User: The target is a bacterial FeS-binding protein.

Target sequence: MARQNGAKSVAIVLATGSYEREAPTTVLRLAEKLLERGVNVNVWAFEEAVTLTNKDQIDHSEPGALQGILGEKHSHVSKYIDMLLRAGLHGAKLDWVSCVLCVQERGVEKHQMNSVTIGTLGDLWKFVRAADRVITIPSYR

Starting minibinder sequence: DFNKEIKDLIVEVLAEQIEEELKKNGLFSKELKEKLKKKLRKKGITEDPNHFTIDFEKIDGILQEFLVQ

Predicted starting complex, target first:
């Protein structure tokens, strides 16, 4: 839980989902730039944000899953997340934990990318305690 | 310090994203970008000790202000 000696970390507490405007992409650009600067990034995703890491598809159960433009944008976000999780930039690493209750409530637990951890508020607390700064991205109202 | 570095980075990323939208509407200038960064620092980011909040409803509002110029 303690950060490595000399390494900085940022926790991102993320509630915005795939079908809402450009916010997820902007947050991922921020995460990428933090990684490029050697800053570890720990994302705790909850509420609608747990849909960002759905496997590349085709879940038609959500109103925002209208095919075409929305489906295509969704695919790019999950691929971007996967790329960042694998890349490890300049010794910095992205970690991504999605709230277990939120994925269960939305029926998407079995649709989560293999590279994403499903976790609890305990994981959020670990991220916040380790963080040099916390960035909160609330849901749209 | 680190807090300032993170805030500067947030502002830069938000400004770049908004600038992309402004360019789609033919609105582009260096002076506009500096006004945008200033507005983002004042209204786009809420800062508490150890914590930043980026409320995209406020960010969208800032974009709309610039689009109607």
């Amino acid at each position: 839980m303690a950060r490595q000696n000399g390494a900085k970390s940022v926790a991102i507490v993320l509630a915005t989902g795939s079908y809402e405007r450009e916010a997820p992409t902007t947050v991922l650009r921020l995460a990428e730039k933090l990684l490029e600067r050697g800053v570890n990034v720990n994302v705790w995703a909850f509420e609608e944000a747990v849909t960002l890491t759905n496997k590349d598809q085709i879940d038609h159960s959500e109103p925002g899953a209208l095919q075409g433009i929305l489906g295509e944008k969704h695919s790019h976000v999950s691929k971007y997340i996967d790329m960042l999780l694998r890349a490890g930039l300049h010794g910095a690493k992205l970690d991504w934990v999605s709230c277990v209750l939120c994925v269960q409530e939305r029926g998407v637990e079995k649709h989560q990318m293999n590279s994403v951890t499903i976790g609890t508020l305990g994981d959020l607390w670990k991220f916040v305690r380790a963080a040099d700064r916390v960035i909160t991205i609330p849901s749209y109202r | 310090d680190f807090n300032k570095e993170i805030k500067d980075l947030i502002v830069e990323v938000l400004a770049e994203q908004i600038e992309e939208e402004l360019k789609k509407n033919g609105l582009f200038s260096k002076e506009l970008k500096e006004k945008l960064k200033k507005k983002l620092r004042k209204k786009g980011i809420t800062e508490d000790p150890n914590h930043f909040t980026i409320d995209f409803e406020k960010i969208d509002g800032i974009l709309q202000e610039f689009l109607v110029q």

All structures and outcomes here are computed predictions, not measurements. What happens with the binder mutation F52->E?

Advisor: The modelled interface deteriorates, so F52 stays. In the binder's second strand, it lies against target R133 and forms backbone hydrogen bonds with target V134 and T136. Glutamate keeps these contacts and adds a salt bridge to R133, but hydrogen bonds disappear from binder N3 to target R133, binder N50 to target V134, and binder Q17 to target R29. The aromatic ring may support the surrounding interface better than a charge does.

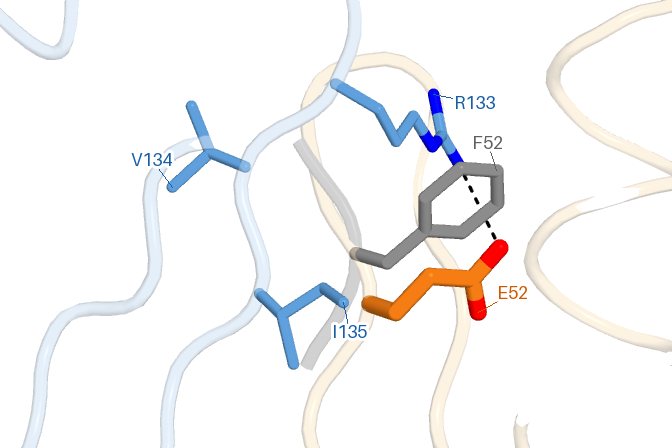
F52->E beside target R133, V134 and I135, with the old side chain gray, the new one orange and target residues blue. The close-ups each come from a single predicted structure, whose polar contacts are dashed; only those that persist from model to model count as bonds in the text.

User: What about N50->W, in the loop before that strand?

Advisor: This mutant fares about the same and is not kept. Asparagine and tryptophan both make a backbone hydrogen bond with target V134. The large ring finds no contact of its own, which suggests that this position contributes mainly through its backbone.

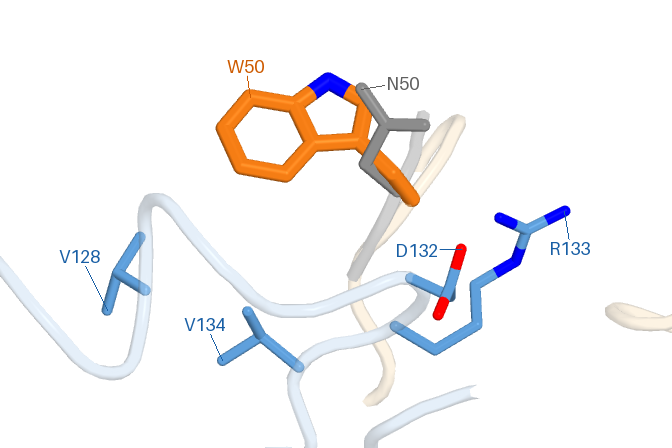
N50->W with target V128, D132, R133 and V134.

User: How does E57->D in the third helix do?

Advisor: The modelled interface holds steady, and E57 remains. Glutamate rests against target Y140 and R141 and hydrogen bonds to the R141 backbone. The shorter aspartate retains that bond and the Y140 contact, giving up the packing against R141 at no evident cost.

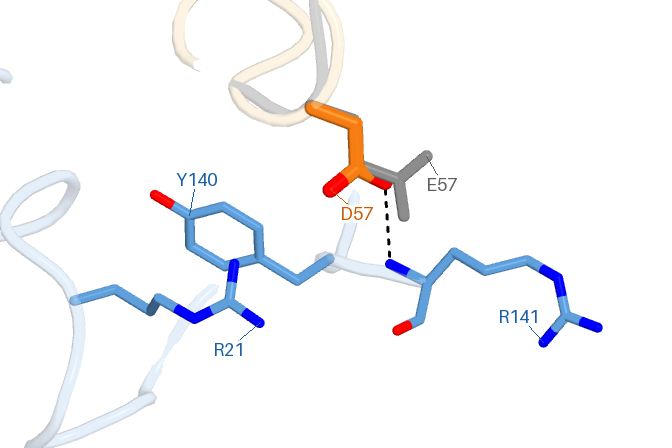
E57->D near target R21, Y140 and R141.

User: And E57->S at the same position?

Advisor: Again there is little difference, so the starting sequence is still the best design so far. Serine preserves the hydrogen bond to the backbone of target R141 but no longer nestles against that residue or Y140. Neither glutamate's length nor its charge seems necessary here.

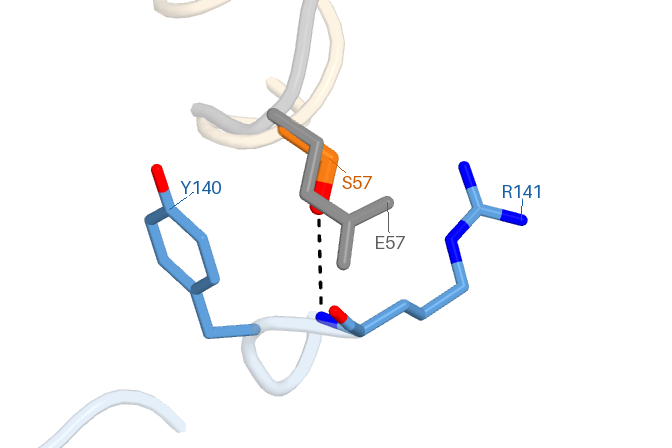
E57->S with target Y140 and R141.

User: What does V13->L do in the first helix?

Advisor: It makes the modelled interface deteriorate and is dropped. Valine sits against target L30 and K33, whereas leucine meets L30 and R29. Nearby, binder I10 loses target I135, and binder Q17 trades target T26 and R29 for E22. A salt bridge appears between binder E5 and target R37. These scattered changes suggest that the longer side chain shifts how the helix is seated.

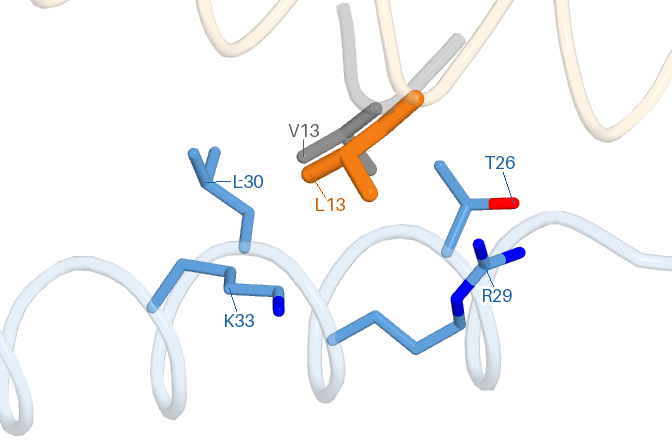
V13->L among target T26, R29, L30 and K33.

User: How does T53->V in the second strand compare?

Advisor: It comes out level with the best design so far and is not adopted. Threonine and valine both lean on target P138. They have similar branched shapes, so the hydroxyl that valine lacks appears to add little.

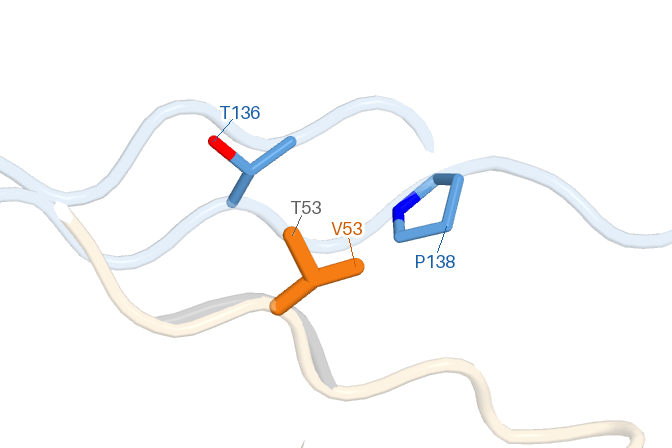
T53->V beside target T136 and P138.

User: What is the effect of I6->Y in the first helix?

Advisor: The modelled interface deteriorates sharply, and I6 is retained. Isoleucine only grazes target V10, L34, R133 and I135. Tyrosine presses more fully against V10, L34 and R133, but binder F2 loses its contacts with target V10, V39 and D132. The bulky ring probably crowds its neighbor out of that patch, costing more than it gains.

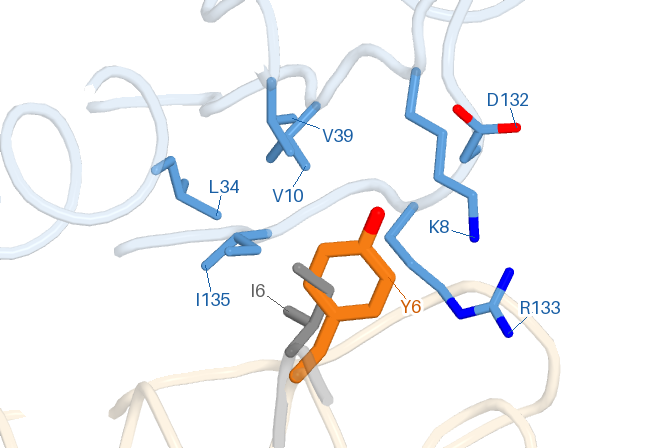
I6->Y with target residues including V10, L34, V39, D132 and R133.

User: And L9->Q, a turn further along?

Advisor: This also brings a large deterioration, so leucine stays. It lies among target L30, K33, L34 and R37, where the leucines and the long carbon stems of the basic residues offer a greasy surface. Glutamine holds only L34 and R37. Salt bridges form from binder E5 to target R37 and binder E16 to target K33, but apparently cannot make up for a polar amide in a hydrophobic site.

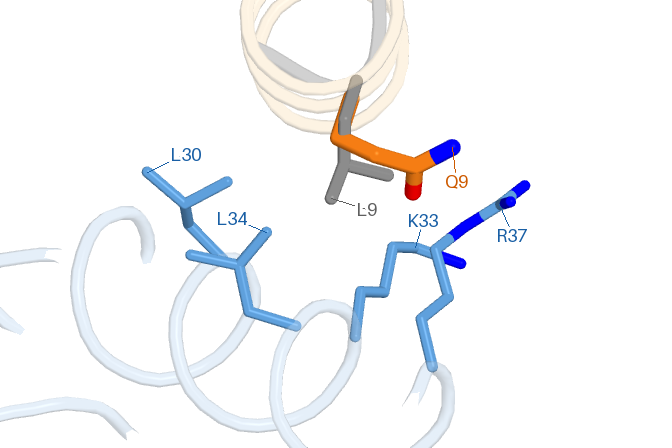
L9->Q among target L30, K33, L34 and R37.

User: What comes of E16->H in the same helix?

Advisor: The modelled interface is about as good as before, and the mutation is left out. Glutamate just brushes target K33, and histidine has no lasting target contact. The mutant also loses the salt bridge from binder E20 to target R29, hinting that this pairing is dispensable.

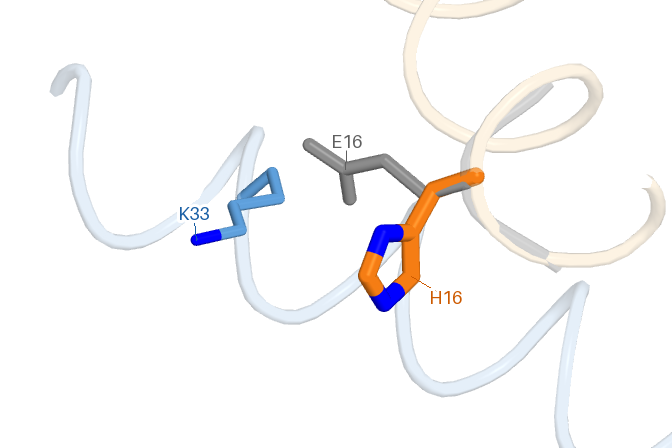
E16->H with target K33.

User: What about its neighbor, Q17->A?

Advisor: The modelled interface improves, making this mutant the best design so far. Glutamine lies against target T26 and hydrogen bonds to target R29, while alanine only skims both. Elsewhere, binder E5 gains a salt bridge with target R37. Alanine favors helices and may let this one settle more comfortably, but the contacts alone do not explain the gain, since the same bridge appears in poorer mutants.

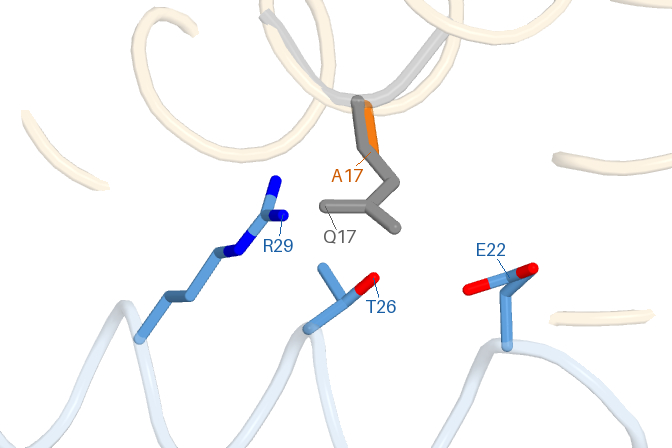
Q17->A near target E22, T26 and R29.

User: With A17 in place, what does H51->N do?

Advisor: It improves the modelled interface further, so the best design so far now carries A17 and N51. Histidine, in the second strand, rests on target V134 and T136 and hydrogen bonds to T136. Asparagine keeps the V134 contact and the bond while shedding the packing against T136. A compact polar group may fit more easily beside the paired strands, though no new contact accounts for the benefit.

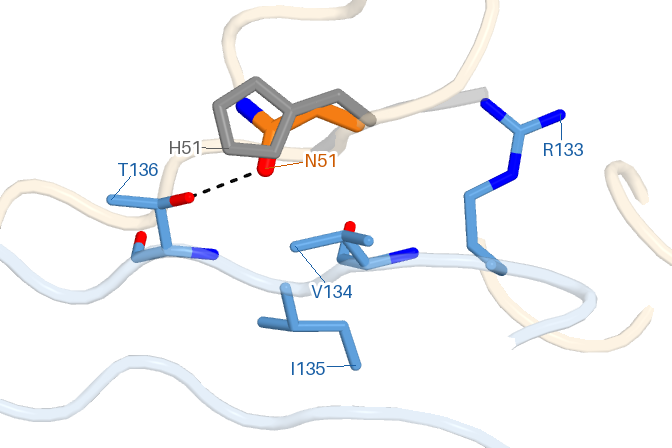
H51->N alongside target R133, V134, I135 and T136.

User: How does D48->W fare in the first strand?

Advisor: The modelled interface deteriorates relative to the double mutant, so D48 stays. Aspartate has a backbone hydrogen bond to target R133, whereas tryptophan makes no stable contact. Binder N51 also loses its hydrogen bond to target T136. Aspartate may help shape the turn leading into the second strand in a way that a large aromatic residue cannot.

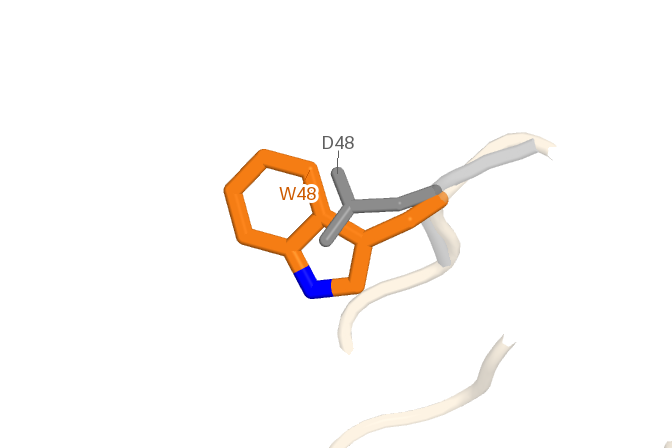
D48->W, with no target residue near enough to be drawn.

User: What happens with F56->L in the third helix?

Advisor: There is a large deterioration in the modelled interface, and F56 is kept. Its ring spans A23, T26 and V27 on a target helix as well as target I137 and Y140. Leucine retains A23, I137 and Y140 and picks up target T16, but loses T26 and V27. Hydrophobicity alone seems insufficient, as this pocket probably needs the breadth of the ring.

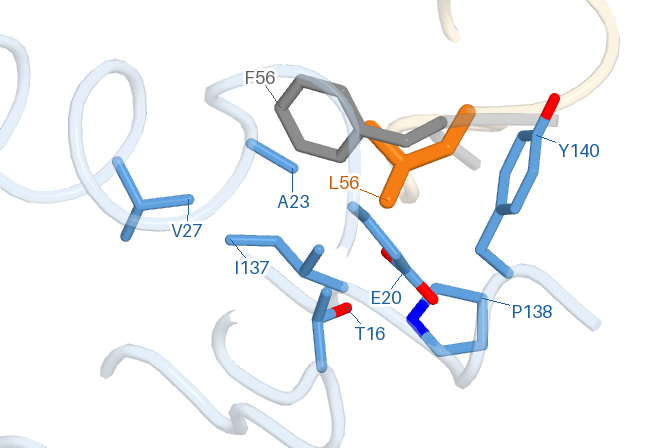
F56->L with target residues including T16, A23, V27, I137 and Y140.

User: And the charge reversal E21->R in the first helix?

Advisor: The outcome is essentially unchanged, and the mutation is not carried forward. Binder E21 sits near the like charge of target E22. Arginine removes that potential repulsion but makes only glancing contact with E22 and forms no salt bridge. Charge here appears to matter little.

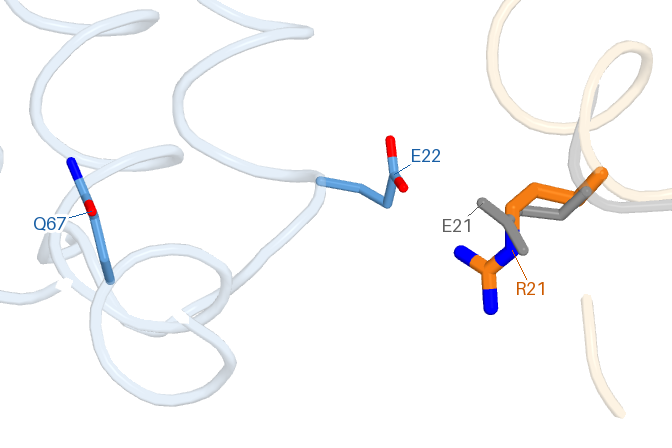
E21->R with target E22 and Q67.

User: Back at position 16, how does E16->Q do?

Advisor: The modelled interface neither improves nor deteriorates appreciably, so E16 remains. Like histidine, glutamine gives up the faint contact with target K33, and binder V13 loses K33 too. Both mutants suggest that position 16 is peripheral.

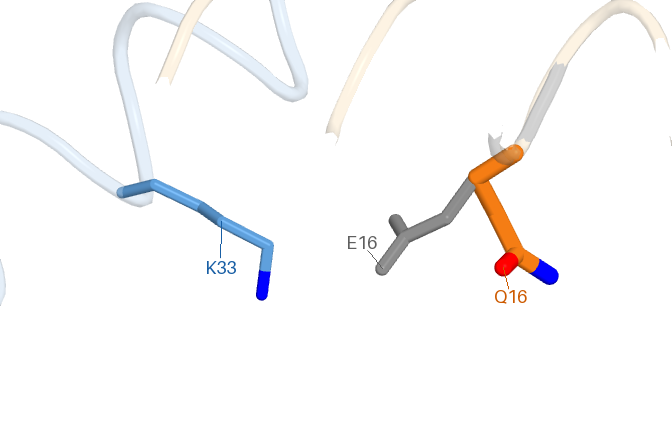
E16->Q with target K33.

User: What does A17->K do?

Advisor: It roughly matches the best design so far, which keeps A17. In that design, alanine sits against target T26. Lysine reaches target E22 instead, without a salt bridge, and binder V13 gains contact with target R29. Small size therefore cannot be the whole explanation for alanine's advantage over glutamine, because a long side chain is accommodated too.

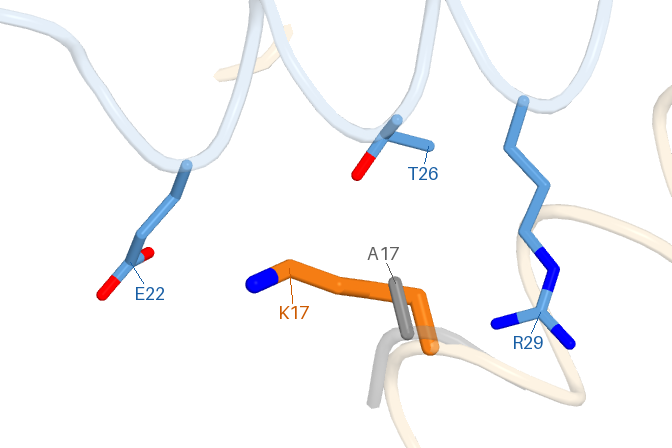
A17->K near target E22, T26 and R29.

User: How about I6->V?

Advisor: No real change in the modelled interface follows, and I6 stays. Valine lightly contacts target V10, R133 and I135, as isoleucine does, but no longer reaches target L34. Set beside the tyrosine mutant, this suggests a space that tolerates trimming but has little room for extra bulk.

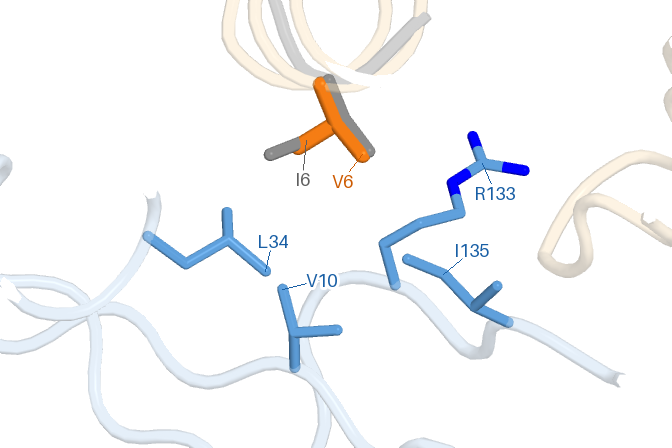
I6->V among target V10, L34, R133 and I135.

User: And D55->G, in the loop after the second strand?

Advisor: This mutant performs about equally and is not taken up. Aspartate lies against target P138, while glycine, lacking a side chain, hardly reaches it. That contact seems to contribute little.

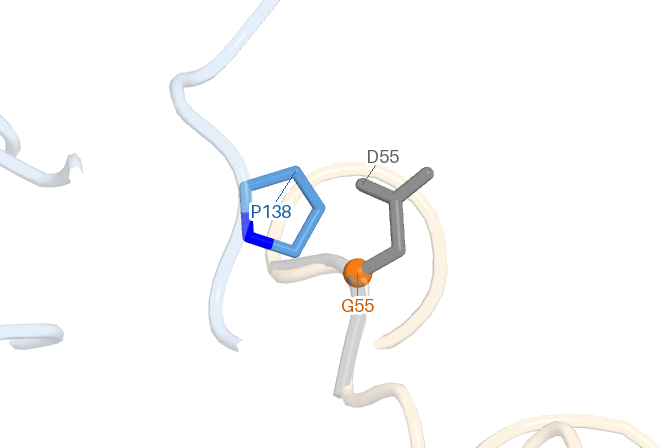
D55->G beside target P138.

User: Which design is best overall?

Advisor: The one carrying Q17->A and H51->N. Its modelled interface improves on the starting one and is predicted with confidence, although whether it really binds is unknown.

Final sequence: DFNKEIKDLIVEVLAEAIEEELKKNGLFSKELKEKLKKKLRKKGITEDPNNFTIDFEKIDGILQEFLVQ

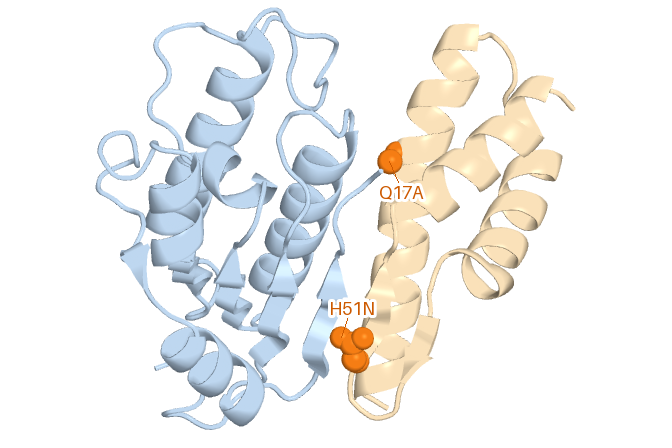
The final complex, with the target pale blue, the binder pale orange and the changed side chains A17 and N51 as orange spheres.

User: What does this target want from a binder?

Advisor: The predictions favor well-fitted hydrophobic side chains around a strand that pairs with the target's backbone. The strongest preferences are for a broad aromatic ring at binder 56, between target A23, T26, V27, I137 and Y140, and a nonpolar leucine at binder 9, against target L30, K33, L34 and R37. Size matters along the binder's first helix: valine is favored over leucine at 13, and isoleucine or valine at 6 seems to leave room for binder F2. Binder F2, I10 and I54 also make hydrophobic contacts, though no mutant tests them directly.

Binder residues 50 to 54 supply backbone hydrogen bonds to target V134 and T136. In and around that stretch, the predictions favor aspartate at 48, a compact hydrogen-bonding asparagine at 51 and phenylalanine at 52. At binder 17, alanine does better than glutamine, and lysine does about as well as alanine. Binder positions 16, 21, 50, 53, 55 and 57 tolerate the substitutions tried without benefiting.

The changes to avoid in the binder are extra bulk at 6, 13 or 48, a polar residue at 9, an acid at 52 and loss of the ring at 56. A new salt bridge or closer local contact does not ensure stronger predicted binding when the neighboring fit suffers.